How can a small helical protein grip a surface where oily side chains lie among charged ones? It must cover the former without stranding the latter away from water or a partner. The target here is an ANTAR domain-containing protein from Mycobacteriaceae, and the binder has 75 residues. Every structure and binding effect below is computed, not measured.

Target: MQSERQRMAIPCQDPSHTKTEADAVYEFGVNRAIIEQAKGMLMFVYGIDPDEAFDRLREQSQQNNVKLRLIAKQVLSDLVELARTSSPARRMEHDLLLRTAHQRISDAAARQQA

Starting binder: MNLEELVEELIRMINEEQPQFSDKAKILKEGIEKLKSGEIDEDTFEDQVKQVSYQIYDYMSIEILEVIIKILVLI

All mutations are in the binder. Each mutant is compared with its parent, the best design so far, and is set aside unless it becomes the new parent.

## Mutant 1

Q: In the binder's third helix, E42 has no steady partner, D47 forms a salt bridge with target K67, and Y54 lies against target F28, R32, I35, F54 and L68. What does E42L+D47N+Y54F do?

A: It scores far below the parent, with no reliable bound structure. Two charges and a hydroxyl disappear together, so no single mutation can be blamed.

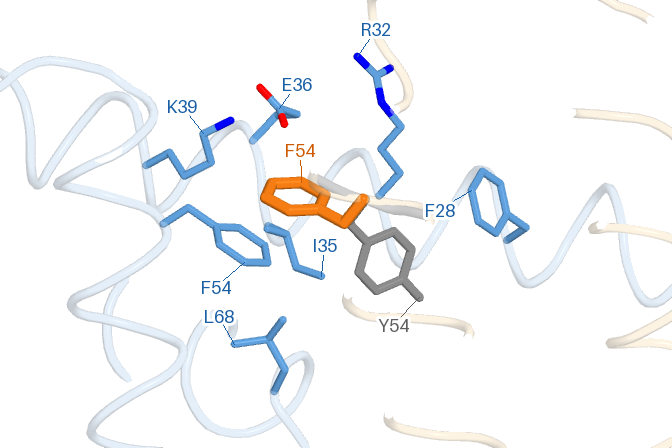
Y54F laid onto the parent's pose near target F28, R32, I35 and F54, with the old side chain gray, the new one orange and target residues blue. Throughout, dashed lines are the polar contacts of just the one model drawn; the description keeps to bonds found in a majority of the models.

## Mutant 2

Q: Binder Y57, in the same helix, rests on target F28 and R32. How does Y57R fare?

A: The calculation strongly disfavors it and cannot place the binder with confidence. Arginine probably loses the ring's packing while bringing positive charge near target R32.

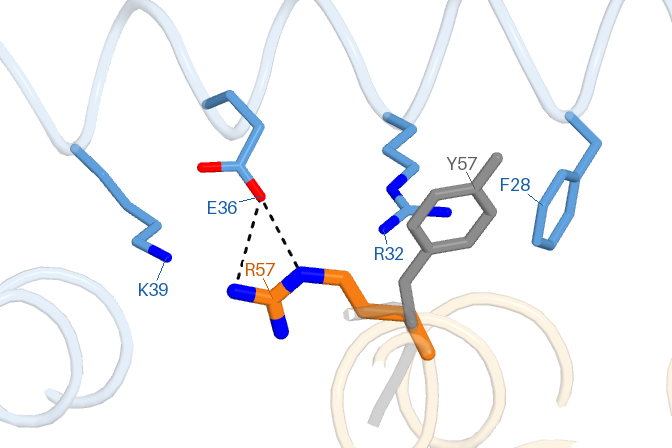
Y57R with target F28, R32, E36 and K39.

## Mutant 3

Q: What happens with Y54H, at the binder ring that touches target F28, R32, I35, F54 and L68?

A: Predicted affinity is much lower, and no dependable complex emerges. Histidine is likely too small and polar for this mostly oily patch.

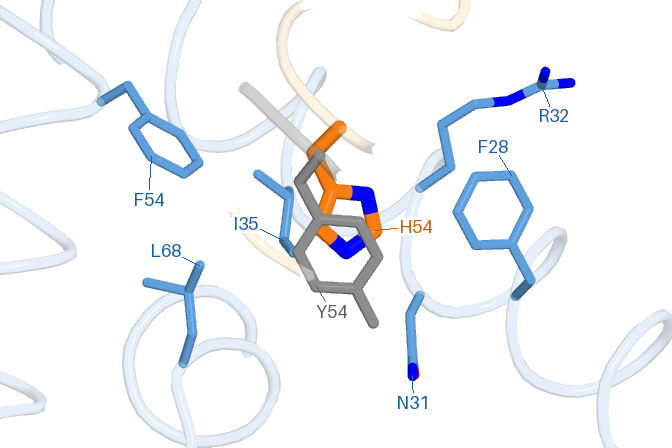
Y54H with target F28, R32, I35, F54 and L68.

## Mutant 4

Q: Y57D puts an acid in place of the ring on target F28 and R32. What follows?

A: It is predicted to be very damaging, leaving the docking uncertain. Both charges have now fared badly here, which suggests that the ring's broad surface matters more than a possible salt bridge.

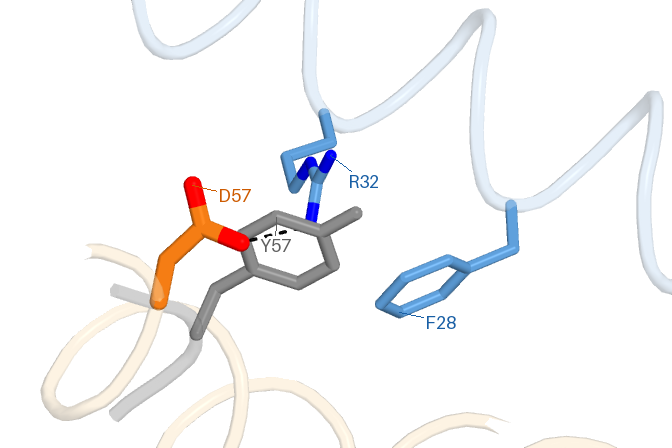
Y57D with target F28 and R32.

## Mutant 5

Q: Binder Q55, also in the third helix, leans on target F54. What is the effect of Q55K?

A: This mutant scores above the parent and replaces it. Lysine keeps the contact and adds salt bridges to target D51 and D55. Its long stem and positive tip seem suited to an aromatic residue bordered by acids.

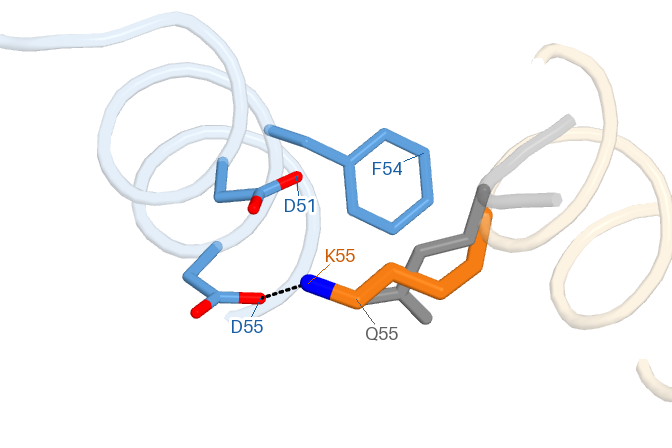
Q55K with target D51, F54 and D55.

## Mutant 6

Q: In the fourth helix, binder L65 touches target F28. How does L65Y compare?

A: By the model it is more likely to bind, and it becomes the parent. Tyrosine still meets target F28, while binder I69 loses contact with that residue. The larger ring may cover it better, though no new partner appears.

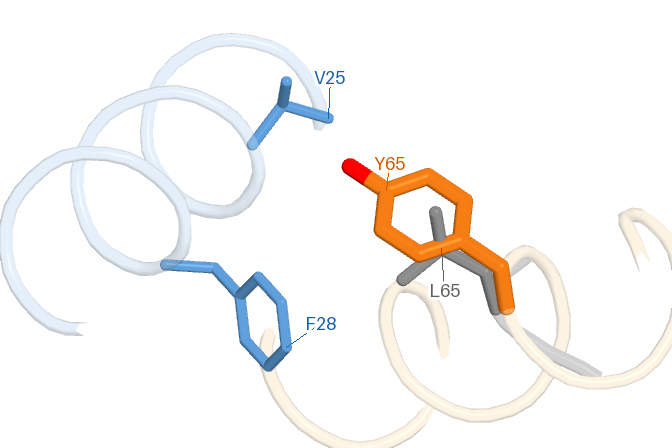
L65Y with target V25 and F28.

## Mutant 7

Q: Binder Q51, in the third helix, hydrogen-bonds to target S61 and touches target L68. In the fourth, I62 has no steady partner and V73 meets target E21. What about Q51I+I62E+V73A?

A: The calculation favors the trio, making it the parent. I51 lies against target F54 and R58, A73 stays on target E21, and E62 has no steady partner. Binder L72 gains target F28, binder Y54 loses target N31, and binder D58 nears the like-charged target E36. Better nonpolar packing by I51 is plausible, but its contribution is not isolated.

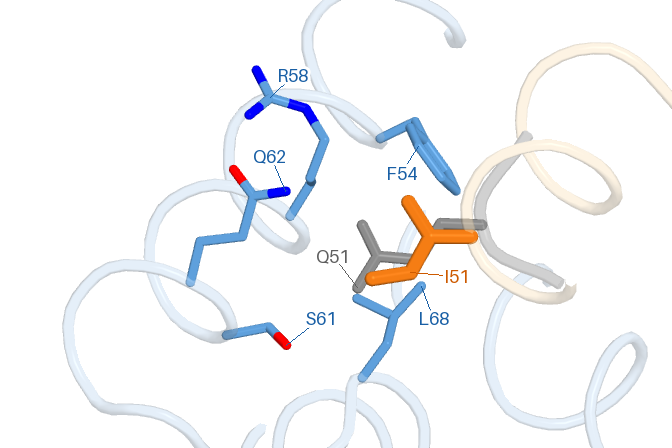
Q51I with target F54, R58, S61 and L68.

## Mutant 8

Q: Binder D47 now only grazes target K67 and L68. What does D47N do alone?

A: It is predicted to be tolerated, with no clear gain, so the parent stays. Asparagine rests on target K67 and hydrogen-bonds to target S61 and the backbone of target L68. Binder E46 gains a salt bridge to target K67, and binder I51 reaches target Q62. Extra hydrogen bonds may merely replace those made with water.

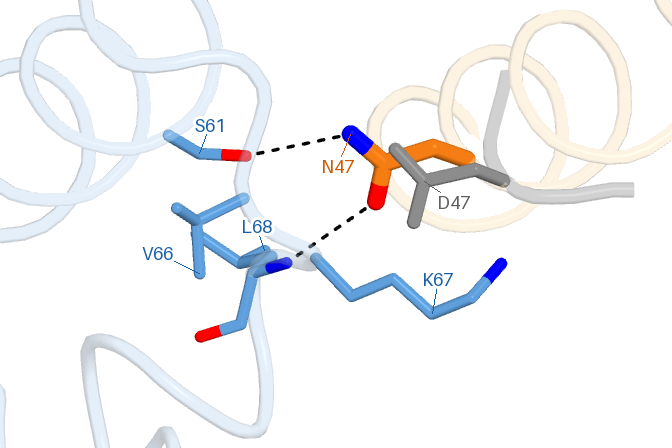
D47N with target S61, K67 and L68.

## Mutant 9

Q: Binder E30, in the second helix, has no lasting contact with the target. How does E30D score?

A: About level with the parent. Aspartate also finds no partner, and shortening an acid away from the interface presumably changes little.

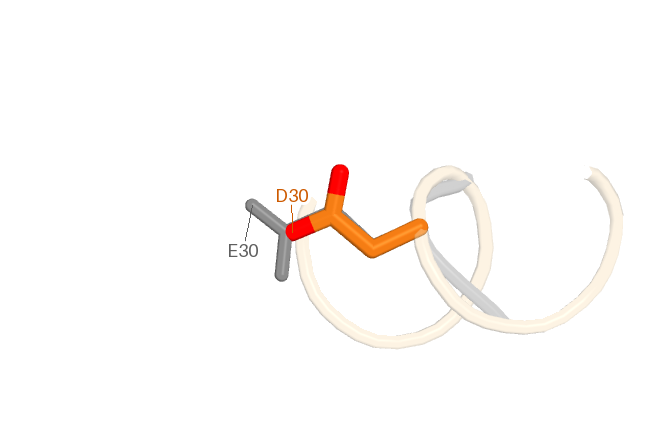
E30D, with no target residue close enough to draw.

## Mutant 10

Q: Along the binder's third helix, D47 grazes target K67 and L68, Q48 has no steady partner, K50 brushes target N31, and Y54 meets target F28, R32, I35 and F54. What comes of D47N+Q48E+K50A+Y54F?

A: Predicted affinity is higher, and this becomes the parent. N47 repeats its contacts from mutant 8, binder F54 keeps tyrosine's partners and adds target N31, and E48 and A50 have no steady partners. Binder D43 and E46 gain contacts with target K67.

D47N alone was neutral, so the gain probably needs at least one of the others. D47N and Y54F were also in mutant 1, whose poor result may therefore reflect E42L or its different background.

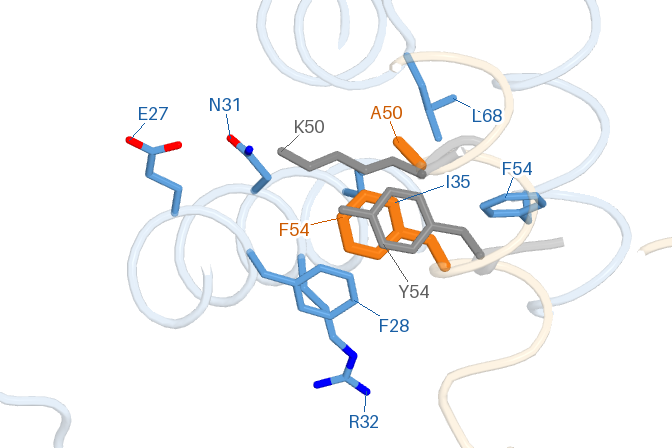
Y54F and K50A with target F28, N31, R32, I35 and F54.

## Mutant 11

Q: Binder I51 now sits against target F54, R58, Q62 and L68. What does I51G do?

A: The model finds it far less likely to bind and settles on no trustworthy arrangement. Glycine probably leaves a gap and may also loosen the helix.

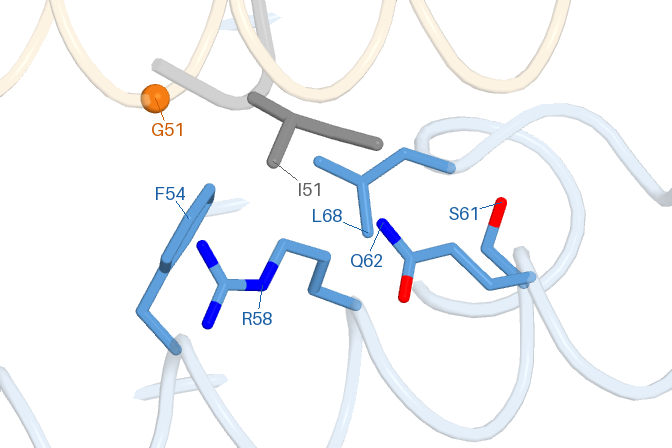
I51G with target F54, R58, Q62 and L68.

## Mutant 12

Q: Binder F54 covers the patch around target F28 and I35, Y57 and Y65 both touch target R5 and F28, and E62 lies against the like-charged target E4. How does F54R+Y57W+E62Y+Y65E fare?

A: It scores far below the parent, without a credible docked structure. Replacing two rings on target F28 with charges is a likely cause, although the four mutations cannot be separated.

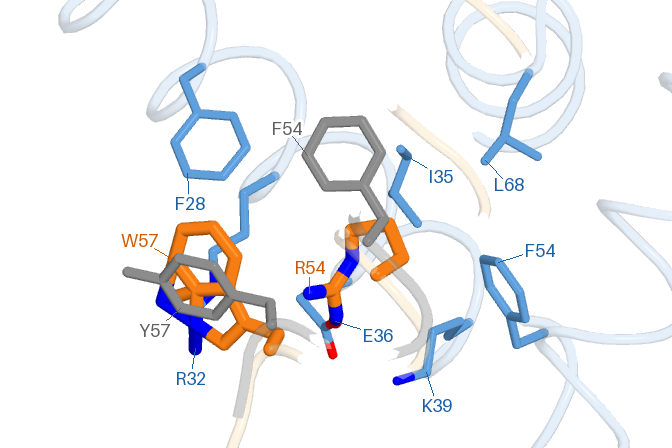
F54R and Y57W with target F28, R32, I35 and F54.

## Mutant 13

Q: Near the binder's C-terminus, A73 touches target E21. What is predicted for A73K?

A: Severe damage, with no secure placement on the target. Lysine might have paired with the glutamate, but valine and alanine both fit here, so a long side chain may simply lack room.

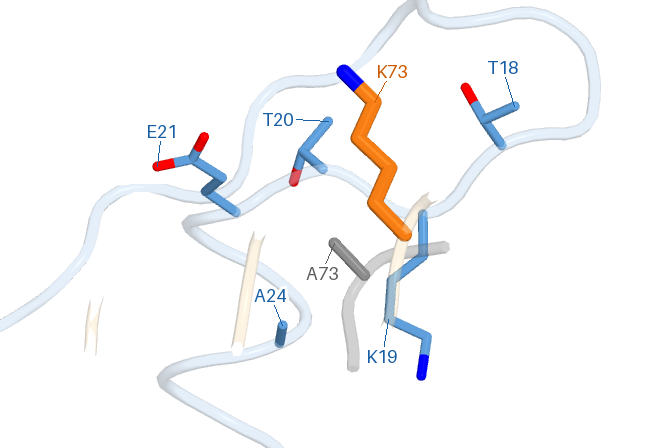
A73K laid onto the parent's pose, with target K19, T20, E21 and A24.

## Mutant 14

Q: Binder I51 contacts target F54, R58, Q62 and L68. In the following loop, D58 forms a salt bridge with target R32 and S61 brushes target R5. What does I51V+D58K+S61T do?

A: Predicted affinity is lower, though a complex still forms in the model. V51 loses target Q62, and neither K58 nor T61 has a steady partner. Binder Y57 and M60 also lose target R5. The broken salt bridge and reduced packing could both contribute.

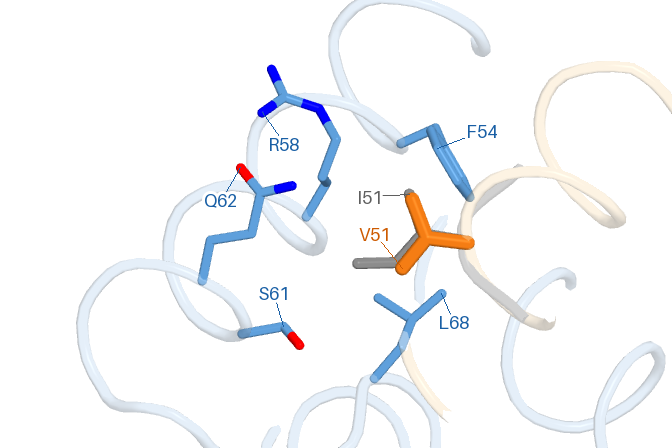
I51V with target F54, R58, Q62 and L68.

## Mutant 15

Q: Binder F54 meets target F28, N31, R32, I35 and F54, binder Y65 meets target R5 and F28, and binder K70 meets target E21. What about F54W+Y65E+K70R?

A: It is heavily disfavored by the calculation, which yields no convincing complex. Tryptophan may crowd its site, and Y65E again puts charge beside target F28, but neither is tested alone.

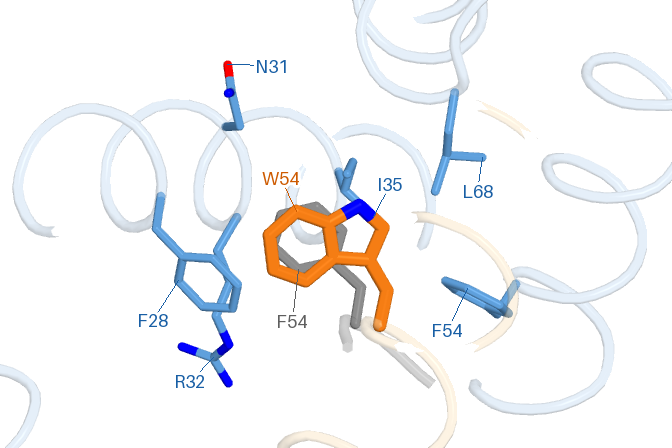
F54W laid onto the parent's pose, with target F28, R32, I35 and F54.

## Mutant 16

Q: In the fourth helix, binder L72 touches target F28 and makes a backbone hydrogen bond with target K19. How does L72I compare?

A: Predicted affinity is essentially unchanged. Isoleucine touches target A24 and F28, while the hydrogen bond goes and binder Y57 and M60 lose target R5. Either oily isomer seems adequate.

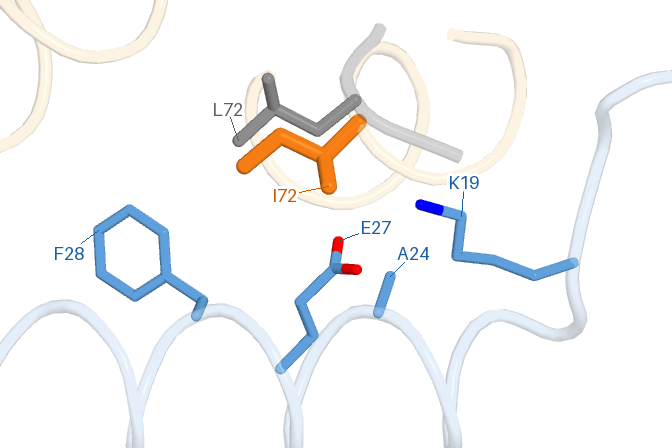
L72I with target K19, A24 and F28.

## Mutant 17

Q: F54M swaps the binder ring on target F28, N31, R32, I35 and F54 for a flexible chain. What results?

A: The model tolerates it, scoring it about even with the parent. Methionine keeps those partners and adds target L68, while the salt bridge from binder K55 to target D55 and the backbone bond to target K19 are lost. Nonpolar bulk of the right size apparently matters more than aromaticity.

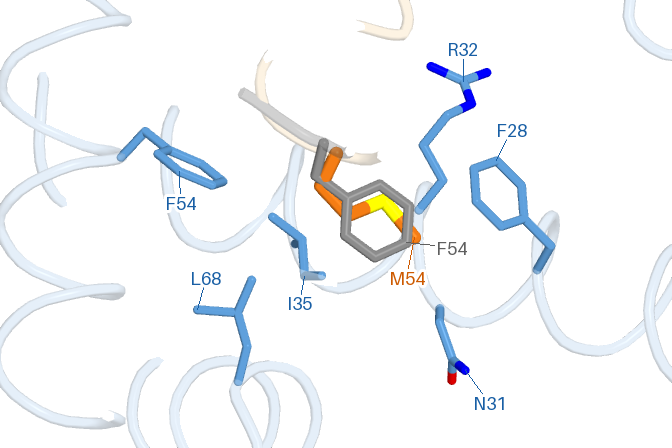
F54M with target F28, I35, F54 and L68.

## Mutant 18

Q: Binder S61 brushes target R5, binder E62 lies against target E4, and binder A73 touches target E21. What does S61K+E62V+A73P do?

A: It is much less likely to bind, by the model, and its position is unresolved. Proline could disrupt the helix end and lysine could repel target R5, but the cause is uncertain.

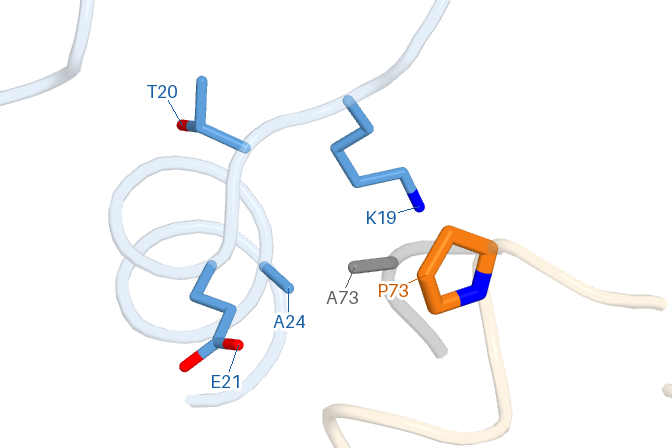
A73P laid onto the parent's pose, with target K19, T20, E21 and A24.

## What the target wants

The best design is mutant 10, which carries the mutations of mutants 5, 6 and 7 as well as its own. It scores far above the starting binder, and its interface is predicted with confidence.

Final binder: MNLEELVEELIRMINEEQPQFSDKAKILKEGIEKLKSGEIDEDTFENEVAIVSFKIYDYMSEEIYEVIIKILALI

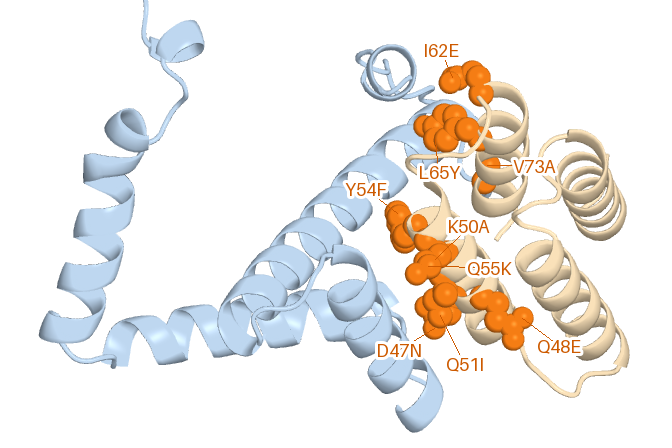
The final complex, with the target pale blue, the binder pale orange and side chains that differ from the start as orange spheres.

The predictions favor a nonpolar center built around target F28, I35 and F54. Binder position 54 suits phenylalanine or methionine, with tyrosine also workable. Tyrosine is preferred to either charge at binder 57 and to leucine at 65. Binder 51 does well with isoleucine, and 72 accepts leucine or isoleucine.

At the rim, they favor lysine at binder 55, facing target D51 and D55. The best design also keeps D58 opposite target R32, and D43, E46 and N47 around target K67, although their separate value is unproven. A small side chain suits binder 73.

The changes to avoid, by these predictions, are histidine at binder 54, arginine or aspartate at 57, glycine at 51 and lysine at 73. Arginine or tryptophan at 54, glutamate at 65, lysine at 58 and proline at 73 are also suspect, but appear only alongside other mutations.